Student: The target is a ProQ/FinO domain-containing protein from Enterobacterales: MRPADAVQTLSTHWPGLYAGGQLRPLAIGVREQLFADAERRALPLSKKVIRRCLKTLTRTETYLSGLTAGVACYNADGSVESLIPPERERAATAKLARIQADKPKKQAAKAPATDEKKEH

The starting design is a 90-residue minibinder: SEEGEEQEEELRRAFAGSKFGRTVVLFFAAVGRPMPPEEVRRVHRELMEARSDIGKVIEAIERIQRRNPEYAAKAAESFEAALELLRRAQ

The two are predicted to dock like this:
Amino acid sequence: MRPADAVQTLSTHWPGLYAGGQLRPLAIGVREQLFADAERRALPLSKKVIRRCLKTLTRTETYLSGLTAGVACYNADGSVESLIPPERERAATAKLARIQADKPKKQAAKAPATDEKKEH
Amino acid sequence: SEEGEEQEEELRRAFAGSKFGRTVVLFFAAVGRPMPPEEVRRVHRELMEARSDIGKVIEAIERIQRRNPEYAAKAAESFEAALELLRRAQ
């Protein structure tokens, strides 16, 4: 799923998840809140589509870099759910490290181990 | 820091059993990081003095916010979120 499509879907139906055009840090239980709210409002959204939107957007470097201990996380209605604890920041940092490590791997995997030396 | 870790543990013990204690400890940990040690000690003392009285905790956080206008602006989300959670628990 394209990030732009995920942003359109979530921001259209749950604008409280956005501030200044950025996805706010989400409450741990927000997925189930979206499921329940979509069913209650009879939105034309399956649970599968909602999961894909969340998966697409919460795995971005922009989102993960905002998960800092003591920052608010938010319910689907835009209210604060809690402050982010240190263990959640640590998990986000680990995910960021894996994403950054995979970028050089993709370039290296396209070519033999000595490909960087074939610049010309 | 060793002092910061002791201060957090003291708050955790003082607020043990309180439904809002986790918010207090996380607030202290978040706002104490960039503050000078003297201000961190003052914040810690004020939160310890307020203890189980949620109204006094709210008042303490509001005083800390007013006393530190530039920092409160930089950490506005942490201050506003803590106050919102505490006012809801009241």
């Amino acid at each position: 799923m394209r990030p732009a499509d995920a942003v359109q879907t979530l921001s259209t139906h749950w604008p409280g998840l956005y501030a200044g055009g950025q996805l706010r840090p989400l409450a741990i239980g927000v997925r189930e809140q979206l499921f329940a709210d979509a069913e209650r409002r009879a939105l034309p959204l399956s649970k599968k589509v909602i999961r894909r939107c969340l998966k697409t957007l919460t795995r971005t470097e922009t989102y993960l870099s905002g998960l800092t201990a003591g920052v608010a996380c938010y319910n689907a209605d835009g209210s604060v759910e809690s402050l982010i604890p240190p263990e959640r920041e640590r998990a986000a940092t680990a995910k960021l490290a894996r994403i950054q490590a995979d970028k050089p791997k993709k370039q290296a995997a396209k070519a033999p181990a000595t490909d960087e030396k074939k610049e010309h | 820091s060793e002092e910061g870790e002791e201060q957090e543990e003291e708050l955790r013990r003082a607020f043990a059993g309180s439904k809002f204690g986790r918010t207090v400890v996380l607030f202290f940990a978040a706002v104490g990081r960039p503050m000078p040690p003297e201000e961190v000690r003052r914040v810690h003392r004020e939160l310890m003095e307020a203890r189980s009285d949620i109204g006094k905790v709210i008042e303490a956080i509001e005083r800390i916010q007013r006393r530190n206008p530039e920092y409160a602006a930089k950490a506005a989300e942490s201050f506003e979120a803590a106050l919102e959670l505490l006012r809801r628990a009241q």

Where do they meet?

Tutor: Binder helices 2 and 5 lie against target strands carrying Gly70, Ala72 and Leu83, and reach the neighbouring Val80, Pro85 and Glu87. All structures and effects on binding here are computed, not measured.

Student: Binder Ser78 hydrogen-bonds to the backbone of target Gly70. What does p.Ser78Met do?

Tutor: Predicted affinity falls sharply, and the binder has no reliable placement. Methionine lacks the hydroxyl for that bond and may be too bulky.

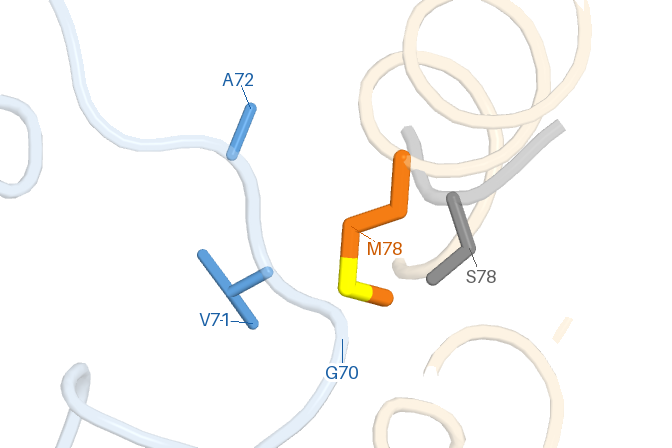
The change p.Ser78Met, with the old side chain gray, the new one orange, and target Gly70, Val71 and Ala72 blue. Only one of the repeated predictions is pictured each time, with dashes for its possible hydrogen bonds; the discussion ignores those that don't recur across predictions.

Student: And p.Ile54Val, in binder helix 4, where isoleucine makes no steady target contact?

Tutor: It comes out ahead in the prediction and becomes the template, the design that further changes build on. Valine makes no steady contact either, so the contacts don't explain the gain.

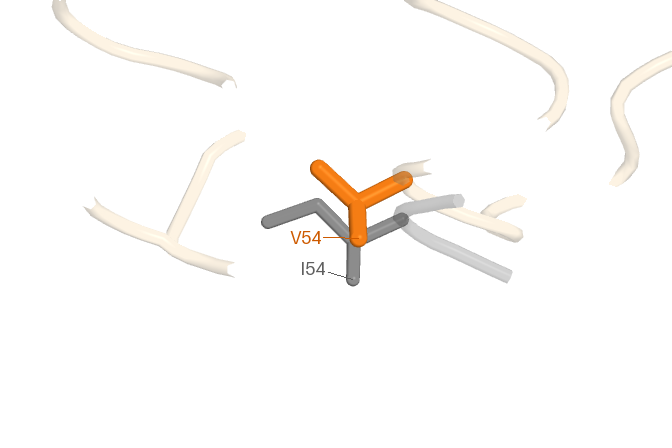
The change p.Ile54Val, with no target residue near enough to draw.

Student: What about p.Leu26Asn with p.Tyr71Leu? Binder Leu26 rests on target Leu83 and Pro85, while binder Tyr71 has no lasting target contact.

Tutor: Predicted binding is far weaker, with no trustworthy pose. Either change, or their combination, could be responsible.

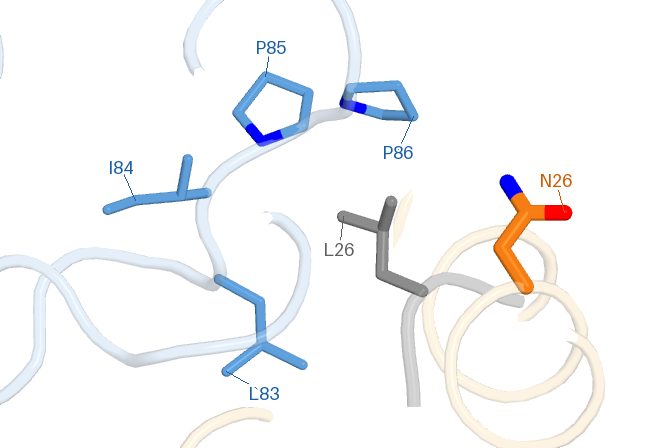
The change p.Leu26Asn, laid onto the template's pose, beside target Leu83, Ile84 and Pro85.

Student: Suppose p.Leu26Trp replaces that same leucine, alongside p.Phe27Leu, where phenylalanine grazes target Leu83?

Tutor: The variant is much less likely to bind, by the model, and finds no convincing fit. Tryptophan may crowd the site, though its effect isn't isolated.

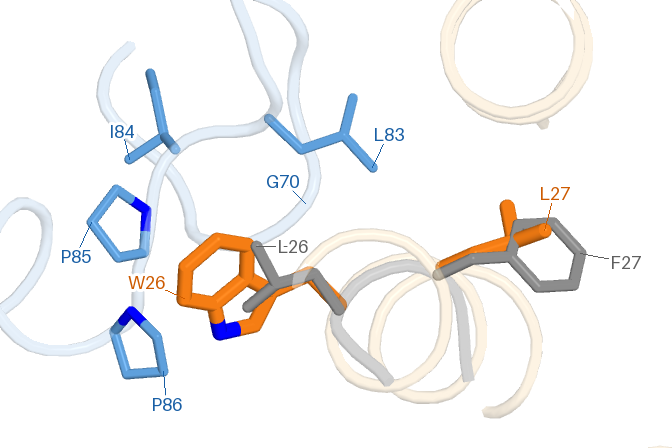
The changes p.Leu26Trp and p.Phe27Leu near target Gly70, Leu83 and Pro85.

Student: Binder Ala81 touches target Ala72 and Val80, and binder Leu85 covers target Val80, Ser82 and Leu83. How do p.Ala81Leu and p.Leu85Lys fare together?

Tutor: They come out far behind in the prediction, leaving the pose uncertain. Extra bulk at 81 or a charge against this largely nonpolar patch could be the cause.

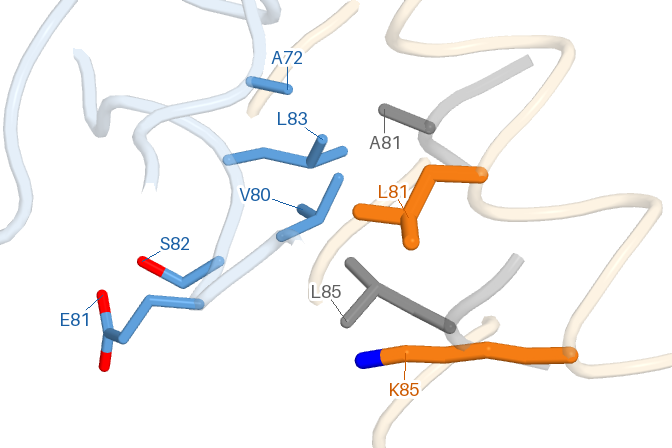
The changes p.Ala81Leu and p.Leu85Lys near target Ala72, Val80 and Leu83.

Student: Binder Glu77 hydrogen-bonds to target Tyr74, and binder Arg88 to the backbone of target Val80. What of p.Glu77Arg with p.Arg88Ile?

Tutor: The pair is predicted to impair binding severely. Neither new residue holds a contact, and the binder shifts, losing its salt bridge to target Glu87 and some packing on Gly70 and Val80. The old hydrogen bonds may help position helix 5.

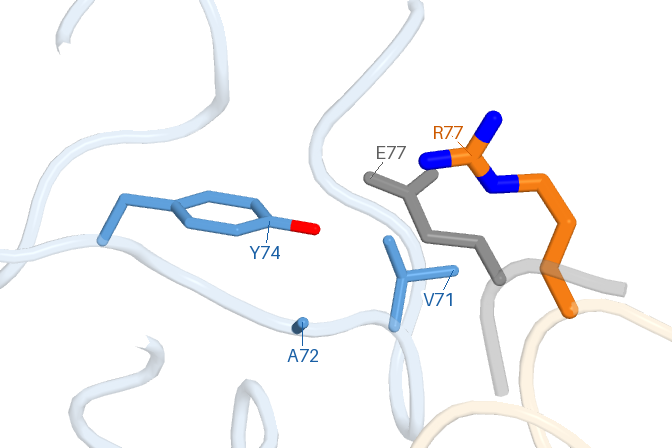
The change p.Glu77Arg beside target Val71, Ala72 and Tyr74.

Student: That salt bridge comes from binder Arg22. What if p.Arg22Val joins p.Phe27Tyr, at the ring that brushes target Leu83?

Tutor: Predicted affinity drops steeply. Tyrosine still only brushes Leu83, valine makes no steady contact, and binder Glu84 loses its bond to the target Val80 backbone. The missing salt bridge is a plausible cause, but tyrosine may contribute.

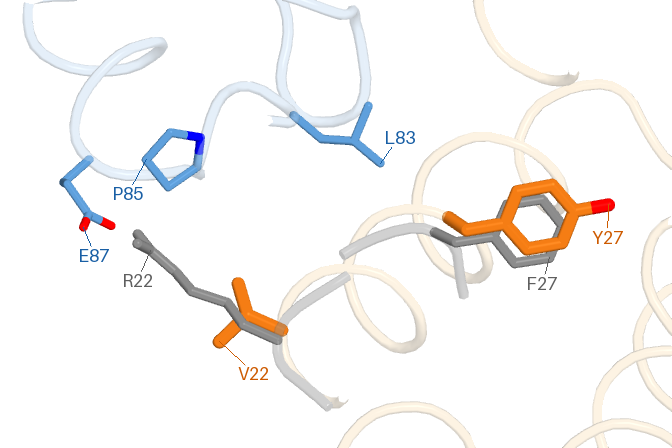
The changes p.Arg22Val and p.Phe27Tyr near target Leu83, Pro85 and Glu87.

Student: And p.Glu77Arg with p.Leu85Lys, replacing the partner of target Tyr74 and the leucine over target Val80, Ser82 and Leu83?

Tutor: Predicted binding is much weaker, and no dependable pose emerges. Both changes add positive charge where it may fit poorly, but neither appears alone.

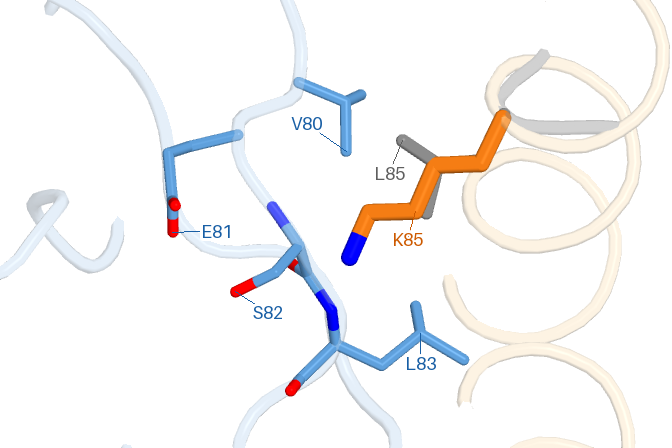
The change p.Leu85Lys, laid onto the template's pose, near target Val80, Ser82 and Leu83.

Student: Binder Phe20 has no steady partner on the target. What does p.Phe20Tyr do?

Tutor: Predicted binding is about the same, so the template stays. Tyrosine also lacks a partner, which may explain the tolerance, although binder Ala30 loses contact with target Gly70.

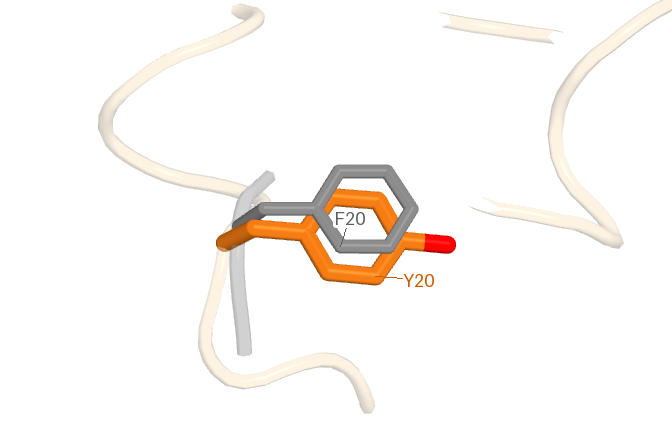
The change p.Phe20Tyr, with no target residue within drawing range.

Student: What about p.Leu26Val with p.Ala30Ile? The leucine meets target Leu83 and Pro85, and the alanine meets target Gly70.

Tutor: That variant comes out behind in the prediction. Valine keeps both partners, and isoleucine reaches target Ala69 as well as Gly70. However, the bond to target Tyr74 disappears and binder Leu85 leaves target Leu83, so the branched side chains may unsettle helix 5.

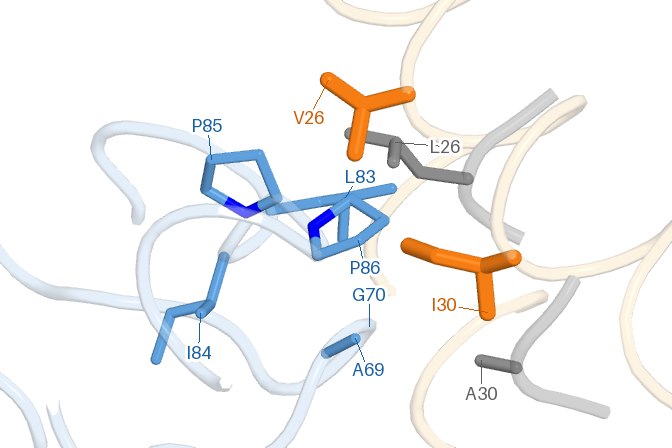
The changes p.Leu26Val and p.Ala30Ile near target Ala69, Gly70, Leu83 and Pro85.

Student: And p.Leu26Asn with p.Pro34Val? Again the leucine lies on target Leu83 and Pro85, while the proline has no stable target contact.

Tutor: Predicted affinity rises sharply, and both changes enter the template. Binder Asn26 hydrogen-bonds to the backbone of target Leu83 and nestles against Leu83, Ile84 and Pro85. Binder Ala29 now meets target Ala69, while binder Arg33 touches target Thr68 and bonds to the Ala69 backbone. Binder Val34 makes no steady contact, and Glu84 loses its backbone bond.

The amide probably suits an exposed strand edge. Its earlier poor showing may reflect p.Tyr71Leu, or a need for Val34.

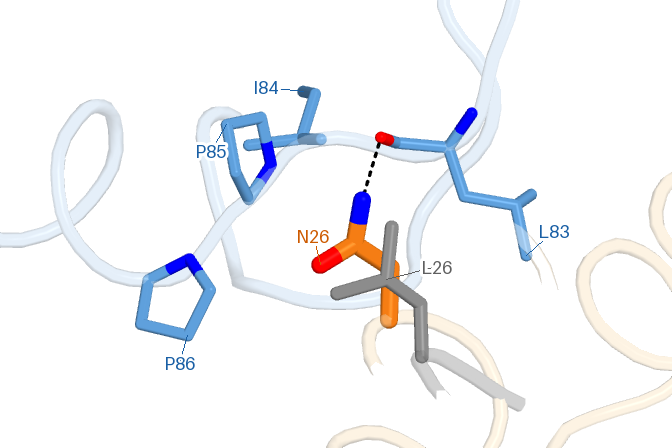
The change p.Leu26Asn beside target Leu83, Ile84 and Pro85.

Student: What does p.Asn26Leu alone do, replacing the residue bonded to target Leu83?

Tutor: It falls far behind in the prediction. Leucine touches target Leu83 and Pro85, but the hydrogen bond and Ile84 contact vanish, and binder Ala29 leaves target Ala69. Since Val34 remains, asparagine itself matters, probably through that bond.

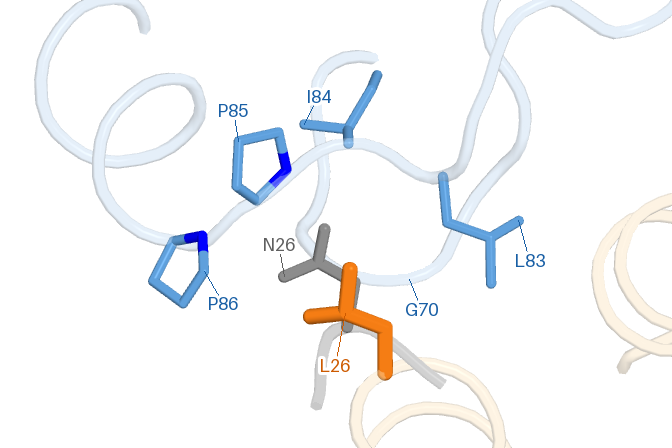
The change p.Asn26Leu near target Leu83, Ile84 and Pro85.

Student: Then p.Asn26Val with p.Arg33Leu, replacing the residues bonded to the target backbone at Leu83 and Ala69?

Tutor: By the model, binding becomes much less likely. Valine rests on target Leu83 and Pro85, leucine has no steady contact, and packing on target Ala69 and Gly70 is lost. Neither side chain can hydrogen-bond, which probably loosens helix 2.

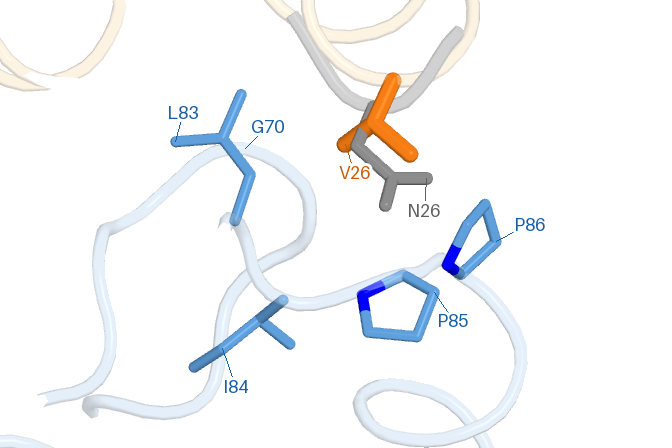
The change p.Asn26Val near target Gly70, Leu83 and Pro85.

Student: Binder Ala30 sits on target Gly70, and binder Ala81 now just skims target Ala72, Val80 and Leu83. How about p.Ala30Arg with p.Ala81Glu?

Tutor: Predicted binding is far weaker, with no credible placement. Long, charged side chains may not fit these spaces, though the two effects can't be separated.

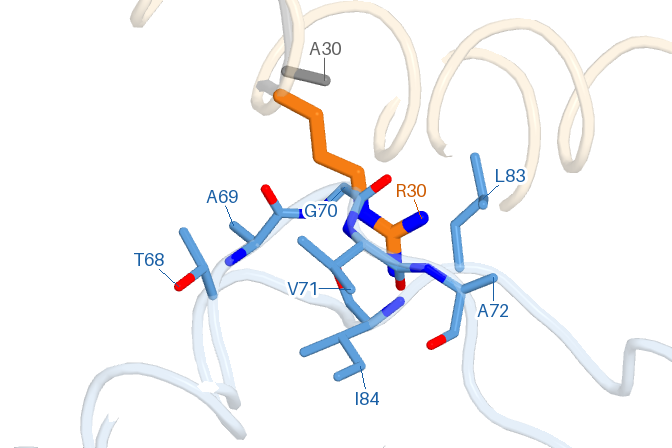
The change p.Ala30Arg, laid onto the template's pose, near target Ala69, Gly70 and Leu83.

Student: Binder Glu77 lies against target Ala72 and Tyr74 and hydrogen-bonds to the latter. What follows from p.Glu77Leu?

Tutor: It is predicted to impair binding greatly. Leucine holds no contact, and binder Arg33 trades its bond to target Ala69 for a salt bridge with target Glu89. This single change suggests that a carboxylate accepting the tyrosine's hydrogen bond steadies the wider interface.

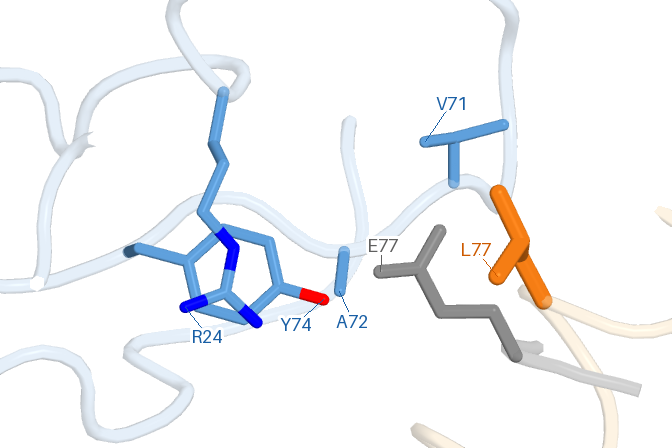
The change p.Glu77Leu near target Arg24, Ala72 and Tyr74.

Student: And p.Asn26Val with p.Ser78His, where the old residues bond to the target backbone at Leu83 and Gly70?

Tutor: Predicted affinity falls a long way. Valine touches Leu83 and histidine touches Gly70, but both bonds are gone, and binder Ala29 and Ala30 lose their packing. New contacts elsewhere, including binder Thr23 on target Leu83, apparently cannot compensate.

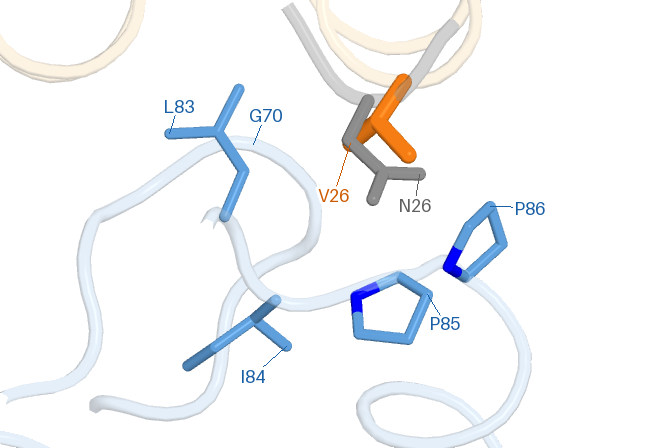
The change p.Asn26Val beside target Leu83, Ile84 and Pro85.

Student: Which design is best overall?

Tutor: The one carrying p.Leu26Asn, p.Pro34Val and p.Ile54Val, with a confidently modelled interface and far stronger predicted binding than the start: SEEGEEQEEELRRAFAGSKFGRTVVNFFAAVGRVMPPEEVRRVHRELMEARSDVGKVIEAIERIQRRNPEYAAKAAESFEAALELLRRAQ

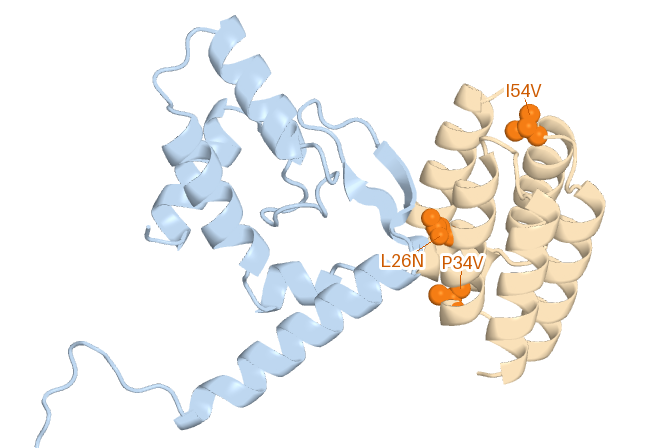
The final complex, with the target pale blue, the binder pale orange and side chains differing from the start as orange spheres.

Student: So what does this target want from a binder?

Tutor: The predictions favor side chains that hydrogen-bond to its backbone: binder Asn26 to target Leu83, Ser78 to Gly70, Arg33 to Ala69 and Arg88 to Val80. They also favor binder Glu77 pairing with target Tyr74. Single changes support Asn26, Glu77 and Ser78, while the evidence for the arginines comes from paired changes.

Around those bonds, the favored binder has small Ala29 and Ala30 against target Ala69 and Gly70, and nonpolar Leu85 over target Val80 and Leu83. The predictions argue against swapping the hydrogen-bonding residues for hydrophobic ones and, less certainly, against bulk or charge at binder positions 30 and 81, or lysine at 85.